# Side-chain replacements in a minibinder against the phosphatase YqaB

The target was the fructose-1-phosphate phosphatase YqaB from Planctomycetota, possibly a single domain of the full protein.

Target sequence: MIALPPGTRGLVFDCDGTLIDSMPLHKRLWAECLARHGVILPEGFVDTHAGKPTRVIIDIINRDLVPLAAGAVAIESAAFQHEKESLYLERIAEALPIEPVVATAREQLGRLPMAVVSGGCRMSVGGSLRALGIESWFSVVLTSDDAIAPKPAPDLFLQAAEQLGIEPTACHAFEDADAGIAAALAAGMTVTDVRLLYE

Starting 78-residue binder: MKKLTLKITPTEKMKEILKKYAKEQGLNEEGIKKLLKRIFPDGDLELFLMKEGESPELFKKVLESFKKNEFFKVEVEE

Predicted complex (target, then binder):
């Protein structure tokens, strides 16, 4: 159970790496899908680019890695994203809930309004929440498909607070990425860095 | 197609917010520098690559969002 700051009236959760331990699966799928395209990722590549939109990561790969890979051709980002998302949903049972965070949300269910704010796409975020059986806990779910300026801009967090009907300064966010922490702080929220919890 | 990249740089206000947060987490000066470097490597945090002809209205909306807030400076690179 994660303690909330006094005066907290709304909760805003990131999804991947915050509610669901999905980052190992995402990392494996990046490597597997890119290998199908003839690209071998340098060590640490996924961690270096964590939190960036898929299109941005693919553009970096096409610029920096594809030219170095014999026989590889430029990767089309929309098709690649669909390929990776489909495999994610097929294998989502491999990802377990991040229990301290989920337990905190469960305890506040019916007490505080809750939102999800994710850089992931609607399909994968929705699939993750359904796989955990918690999709109905969140009255607001904002994703990369919502045409809002991405993290580290505060816009996703500000939009979540607005849709919850709660002042941003009375919201508490849960995040596992530096860009998301910066976004929540810029929105005026308090934040828990989930990476600092015992796992 | 013309390729556009957004270069996003933190303002001093954003840096102060992050430093305060890092101190509350118990990070020393080196830890604070490492946090800022992870978020803004080489002065950039994220690069948006947009091709001319994709949703120009969305591109302008995203650009305006970053320009309007007091936490980030944004430049378009061609």
């Amino acid at each position: 159970m994660i303690a909330l700051p006094p005066g907290t009236r709304g909760l805003v959760f990131d999804c991947d790496g915050t509610l669901i331990d999905s980052m190992p699966l995402h990392k494996r799928l990046w490597a597997e899908c890119l290998a199908r395209h003839g690209v071998i990722l340098p060590e640490g590549f996924v961690d270096t680019h964590a939190g960036k939109p898929t299109r941005v990561i693919i553009d970096i790969i096409n610029r920096d890695l594809v030219p170095l890979a014999a026989g590889a051709v430029a990767i089309e980002s929309a098709a690649f994203q669909h390929e990776k998302e489909s495999l994610y949903l097929e294998r989502i049972a491999e990802a377990l809930p991040i229990e301290p965070v989920v337990a905190t949300a469960r305890e506040q269910l019916g007490r505080l309004p809750m939102a999800v704010v994710s850089g992931g796409c609607r399909m994968s975020v929705g699939g993750s929440l359904r796989a955990l059986g918690i999709e109905s806990w969140f009255s607001v779910v904002l994703t990369s498909d919502d045409a809002i300026a991405p993290k580290p801009a505060p816009d996703l967090f500000l939009q979540a607070a607005e849709q919850l009907g709660i002042e941003p300064t009375a919201c508490h966010a849960f995040e596992d990425a530096d860009a998301g922490i910066a976004a929540a702080l810029a929105a005026g929220m308090t934040v828990t860095d989930v990476r600092l919890l015992y796992e | 197609m013309k390729k556009l990249t957004l270069k996003i740089t933190p303002t001093e206000k954003m840096k102060e917010i992050l430093k305060k947060y890092a101190k509350e987490q118990g990070l020393n000066e080196e830890g604070i520098k490492k946090l800022l470097k992870r978020i803004f490597p080489d002065g950039d945090l994220e690069l948006f690559l947009m091709k001319e002809g994709e949703s120009p209205e969305l591109f302008k909306k995203v650009l305006e969002s970053f320009k309007k807030n007091e936490f980030f400076k944004v430049e378009v690179e061609e």

The target's site included a helical surface bearing Asp178, Ala179, Ile181, Ala182, Leu185 and Ala186, with Val191 and Asp193 on a neighboring strand and Arg195 just beyond. It also took in the loop from Ala147 to Ala153, the adjoining Asp155, and a separate helix running from Arg55 to Arg63.

All structures and binding changes described here came from computation, not from experimental observation. Each step altered the best design so far, called the reference, and was judged against it. The starting binder was the first reference.

## Step 1: L35K/S65Y

L35K/S65Y was predicted to be damaging, and the reference stayed. On the binder's second helix, Leu35 had rested against target Asp178; lysine formed a salt bridge there but brought its positive charge near target Arg195. On the third helix, Ser65 had hydrogen-bonded to target Asp155, which tyrosine merely leaned against. Other contacts shifted too, including the loss of binder Tyr21's contact with target Val191. Repulsion or the missing hydrogen bond may have outweighed the new salt bridge, but the two replacements could not be separated.

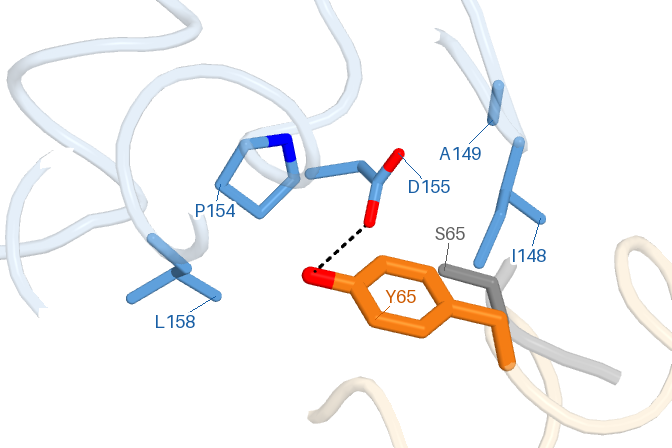
S65Y near target Pro154, Asp155 and Leu158, with the old side chain gray, the new one orange and target residues blue. Dashes in these pictures mark polar contacts in a single prediction; the discussion ignores those that don't recur across predictions.

## Step 2: R38Y

The prediction for R38Y was severely damaging, and it was discarded. Arg38, on the binder's second helix, had formed a salt bridge with target Asp178 while lying near the similarly charged target Arg195. With tyrosine, the complex could not be modelled reliably. A large, rigid ring may have fitted poorly here, although no trustworthy contacts were available to confirm this.

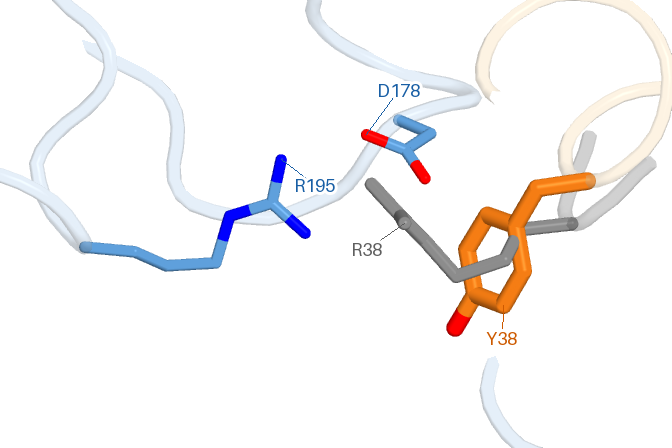
R38Y with target Asp178 and Arg195.

## Step 3: L35M/F48E

L35M/F48E was predicted to be advantageous and became the reference. Binder Met35 kept leucine's contact with target Asp178 and also reached Ile181, a good partner for a flexible, nonpolar chain. On the binder's second strand, Phe48 had only grazed target Val56, while Glu48 sat near target Asp59, normally an unfavorable pairing.

Binder Ile39 also gained target Pro152 and Ala179, and binder Lys51 formed a salt bridge with target Asp59 as binder Leu49 lost touch with it. Fuller nonpolar packing was a plausible cause, but this step isolated neither replacement.

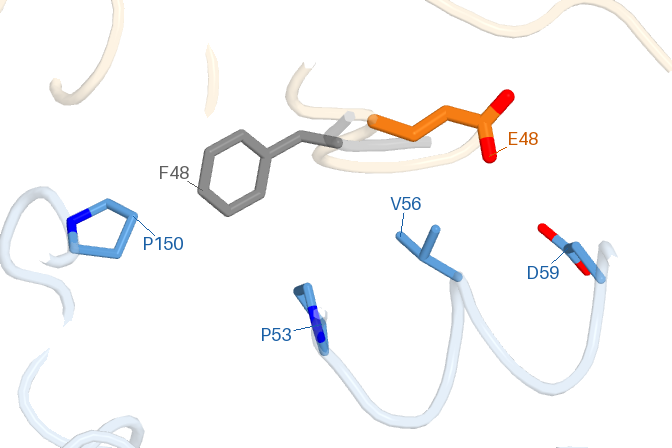
F48E near target Pro53, Val56, Asp59 and Pro150.

## Step 4: Y21E/K51E

Together, Y21E and K51E were predicted to be highly damaging and were dropped. Tyr21, on the binder's first helix, had covered target Ile181, Leu185 and Val191, and the binder's loop residue Lys51 had paired with target Asp59. The variant had no dependable placement on the target. Either a charge on that hydrophobic patch or an acid facing another acid could have been responsible.

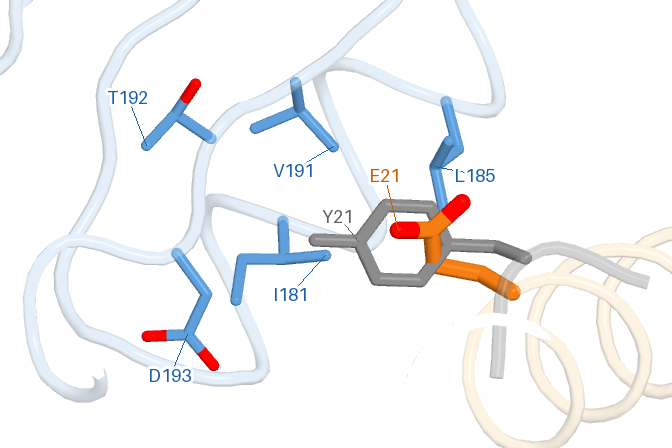
Y21E with target Ile181, Leu185, Val191 and Asp193.

## Step 5: I17L

I17L proved advantageous in the prediction and joined the reference. Both side chains, on the binder's first helix, lay against target Leu185. The new contacts appeared elsewhere: binder Tyr21 hydrogen-bonded to the backbone of target Val191, and binder Glu54 settled against target Arg55. Leucine branches farther from the backbone than isoleucine and generally suits helices better, so it may have helped seat this helix.

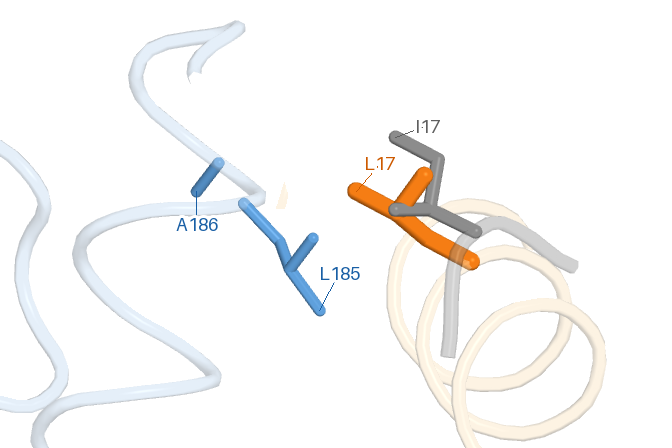
I17L beside target Leu185 and Ala186.

## Step 6: Y21I

Y21I was predicted to be severely damaging and was not kept. Binder Tyr21 had been covering target Ile181, Leu185 and Val191 while hydrogen-bonding to the backbone at Val191 and Asp193. With isoleucine, no reliable complex emerged. Hydrophobicity alone was apparently insufficient: like the glutamate in step 4, isoleucine lacked tyrosine's reach, broad ring and hydroxyl.

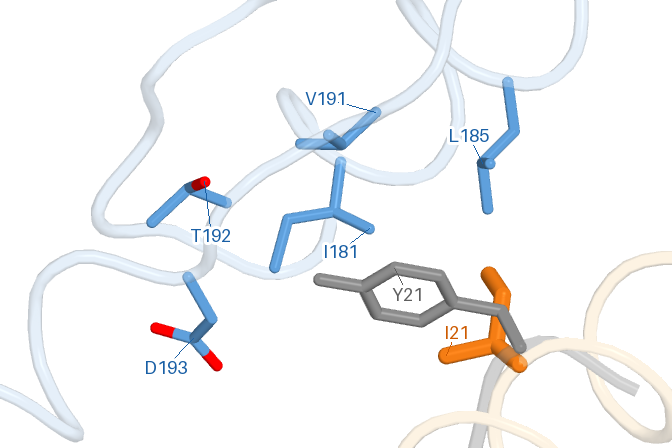
Y21I laid onto the earlier design's pose, with target Ile181, Leu185, Val191 and Asp193.

## Step 7: I39W/D42Q

The model predicted I39W/D42Q to be strongly damaging, so the reference stood. Ile39, on the binder's second helix, had nestled against target Pro152, Asp178 and Ala179. Tryptophan hydrogen-bonded to Asp178 and touched Ala182, but gave up Pro152 and Ala179. Binder Met35 lost target Asp178 and Ile181, and binder Arg38 lost its packing against Asp178.

Binder loop position 42 had no lasting contact with either side chain. The bulky indole probably displaced its neighbors, though an effect of D42Q could not be excluded.

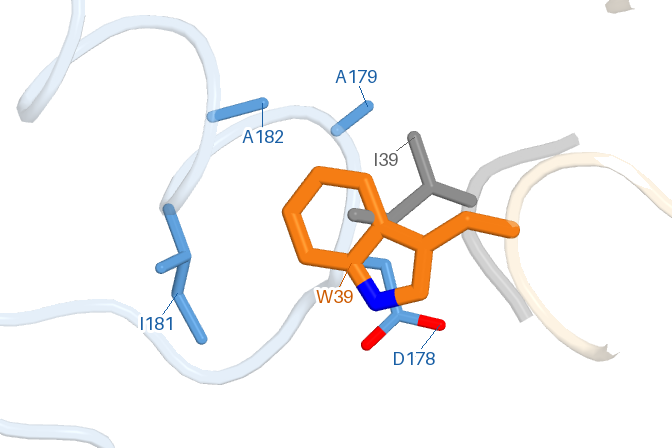
I39W near target Asp178, Ala179 and Ala182, with the old binder laid onto the new pose.

## Step 8: L49F

L49F was predicted to be advantageous and was carried forward. In the reference, Leu49 on the binder's second strand had touched target Pro150 and made a backbone hydrogen bond to target Arg55. Phenylalanine had no persistent contact with the target, so the contacts did not explain the gain. An effect on the binder's own packing was one possibility.

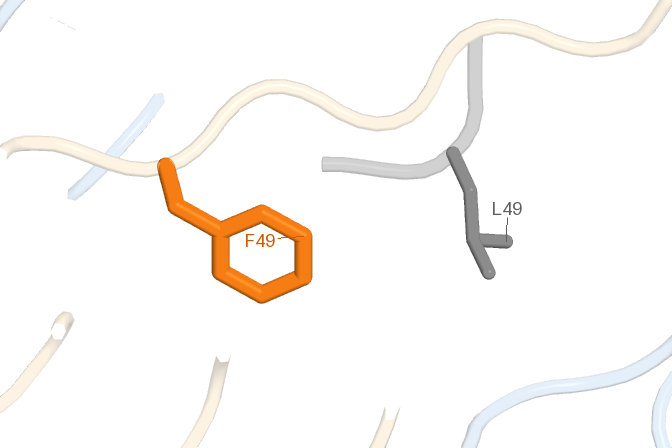
L49F with the old binder laid onto the new pose and no target residue close enough to draw.

## Step 9: L18F

L18F came out as damaging in the prediction and was set aside. Leu18, on the binder's first helix, had sat against target Ala182, and phenylalanine added Leu185. However, binder Tyr21 lost its hydrogen bond to the backbone of target Asp193, and binder Met35 lost target Ile181. The larger ring seemed to gain its contact by crowding its neighbors.

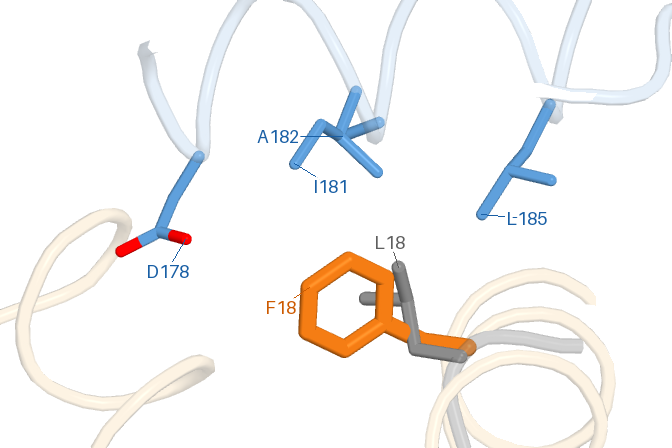
L18F among target Asp178, Ile181, Ala182 and Leu185.

## Step 10: E48Y

E48Y was predicted to be tolerated, with no clear gain, so the reference kept glutamate. Binder Glu48 had only brushed target Val56, whereas tyrosine lay more fully against it. This extra nonpolar contact apparently counted for little.

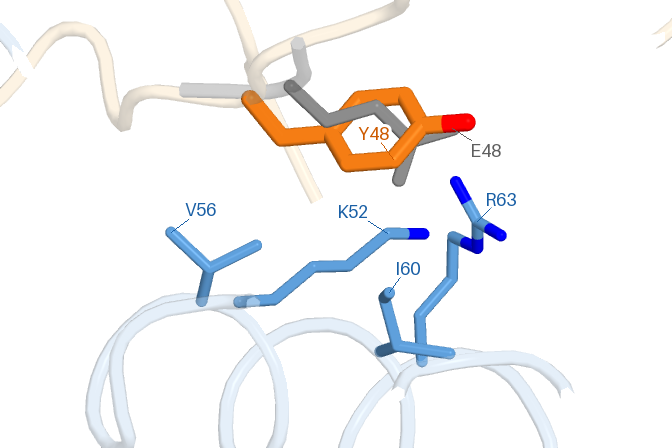
E48Y near target Lys52, Val56, Ile60 and Arg63.

## Step 11: E77I

The predicted effect of E77I was neutral, and it was not adopted. Position 77, on the binder's third strand, engaged the target with neither side chain, consistent with the lack of effect from removing its charge.

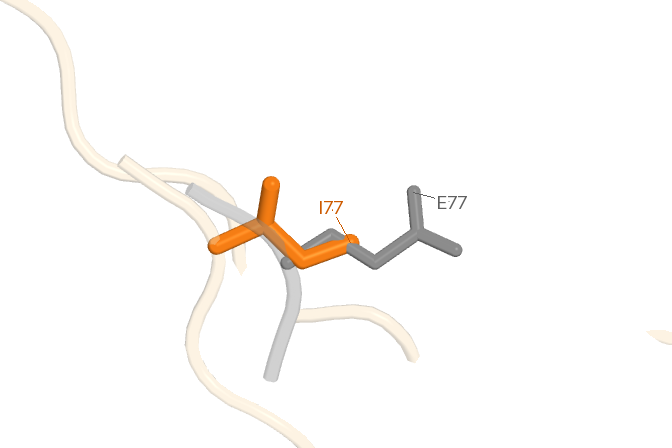
E77I, with no target residue near enough to be drawn.

## Step 12: R38I

R38I was tolerated in the prediction but did not displace the reference. Isoleucine kept binder Arg38's packing against target Asp178, while losing both the salt bridge and the nearness to the positive charge of target Arg195. Attraction and repulsion may have roughly cancelled. The salt bridge was therefore dispensable here, suggesting that tyrosine's trouble in step 2 was its shape, although that step used an earlier reference.

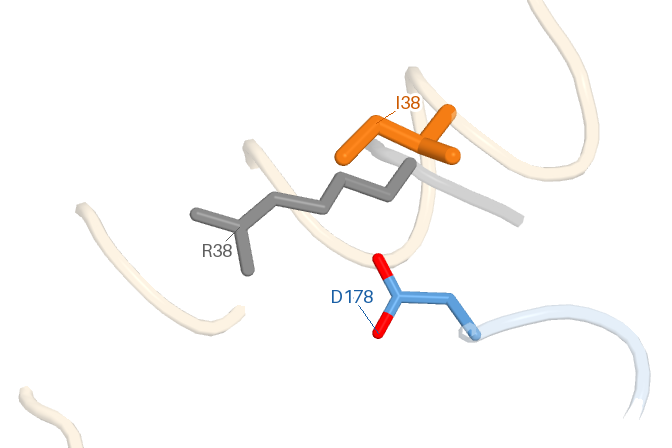
R38I beside target Asp178.

## Step 13: E48F

Restoring the original residue with E48F was predicted to be tolerated, and the reference was unchanged. In place of glutamate's slight contact with target Val56, phenylalanine lay against target Asp59, Ile60 and Arg63, while binder Tyr21 lost its hydrogen bond to target Asp193's backbone. The even result hinted that L35M had mattered more in step 3, though the binder had changed since then.

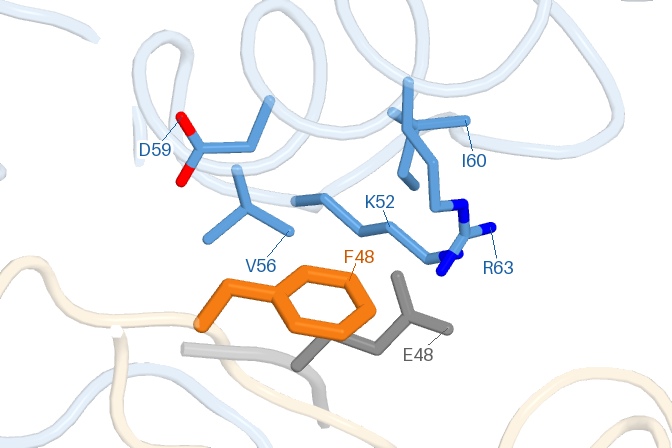
E48F near target Val56, Asp59, Ile60 and Arg63.

## Step 14: K68N/E77I

K68N/E77I left predicted binding essentially unchanged and was not retained. Neither position 68, on the binder's third helix, nor position 77, on its third strand, held a stable contact with the target before or after, which fitted the neutral outcome.

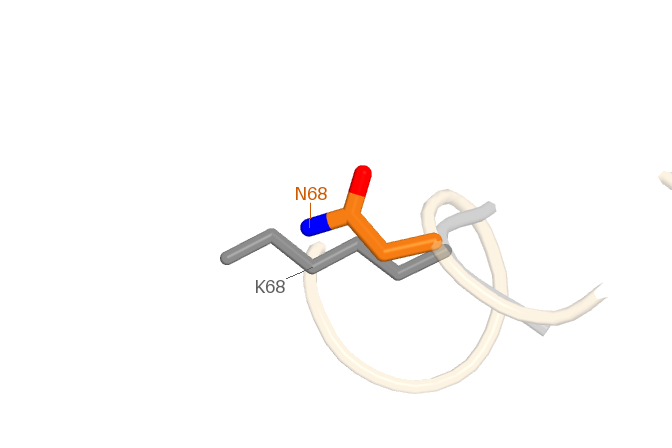
K68N, with no target residue within drawing range.

## Step 15: M50E

M50E was predicted to be tolerated, and the reference stayed. Met50, on the binder's second strand, had made no consistent contact, while glutamate brought a negative charge near target Asp59. Any repulsion seemed small, perhaps because water screened it.

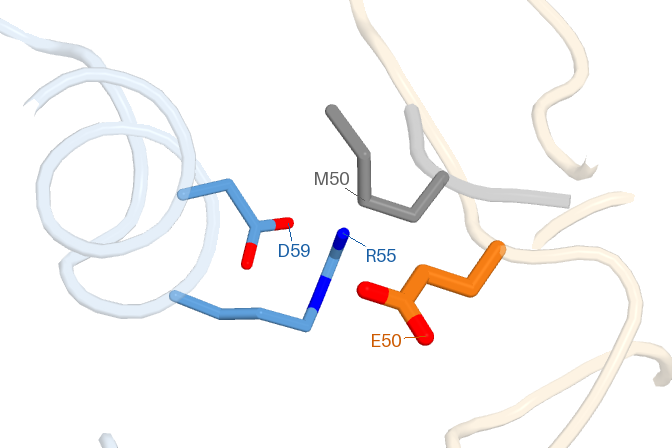
M50E near target Arg55 and Asp59.

## Step 16: E48M

For E48M, the predicted outcome was neutral, and glutamate remained. Where binder Glu48 had skimmed target Val56, methionine touched target Asp59 and made a backbone hydrogen bond to target Arg55. As with the aromatic replacements here, added contact brought no evident benefit.

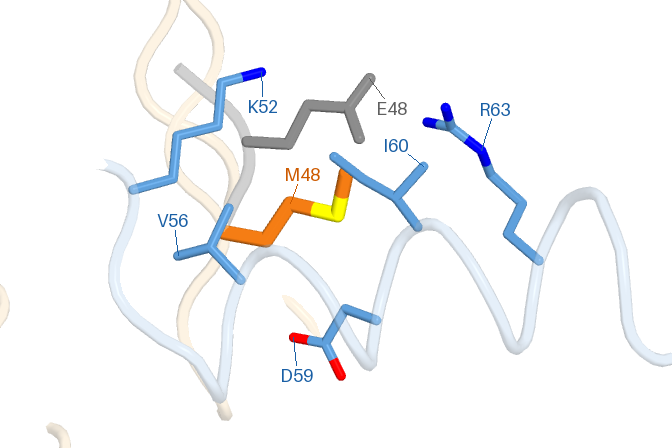
E48M near target Val56, Asp59, Ile60 and Arg63.

## Step 17: L27K/E77I

L27K/E77I was predicted to be tolerated and was not carried forward. Leu27, in a binder loop, had no regular target partner, and lysine placed a positive charge near target Arg195. Binder position 77 again stayed clear of the target. A flexible lysine on a loop could presumably accommodate the nearby charge at little cost.

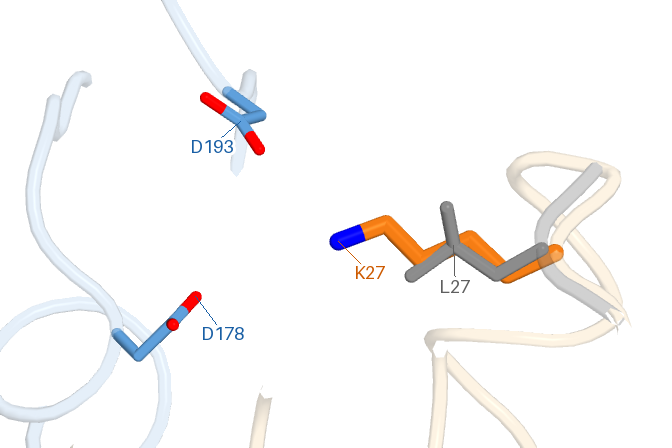
L27K near target Asp178 and Asp193, with the old binder laid onto the new pose.

## The final design: I17L/L35M/F48E/L49F

The best design was the reference established in step 8. It was predicted to bind far better than the starting binder, and its interface was modelled with confidence.

Final sequence: MKKLTLKITPTEKMKELLKKYAKEQGLNEEGIKKMLKRIFPDGDLELEFMKEGESPELFKKVLESFKKNEFFKVEVEE

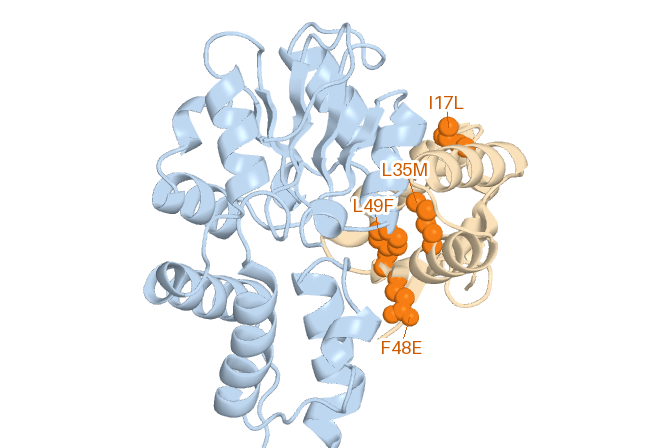
The whole final complex, with the target pale blue, the binder pale orange and the side chains changed by I17L/L35M/F48E/L49F as orange spheres.

## What this target wants from a binder

The predictions favored tyrosine at binder position 21, covering target Ile181, Leu185 and Val191 and hydrogen-bonding to the strand backbone. Around it, they favored aliphatic or flexible nonpolar side chains: binder Leu17 on target Leu185, Leu18 on Ala182, Met35 on Asp178 and Ile181, and Ile39 on Pro152, Asp178 and Ala179. Binder position 38 accepted arginine or isoleucine, and phenylalanine was preferred at 49 for reasons the contacts left unexplained.

Binder Leu45, Leu58, Val62, Phe66 and Phe72 covered the target's Ala147 to Ala153 loop, while binder Glu54 paired with target Arg55 and binder Ser65 with target Asp155. None of these was tested alone. Binder position 48 was permissive, and the replacements at 27, 50, 68 and 77 made little difference.

The predictions argued against shortening Tyr21 and against aromatic rings at binder positions 18, 38 and probably 39. Lysine at 35, tyrosine at 65 and glutamate at 51 were also suspect, though each was tried only in a pair. Overall, the model favored a close fit along the target's Asp178 to Ala186 helix over extra contacts that disturbed neighboring residues.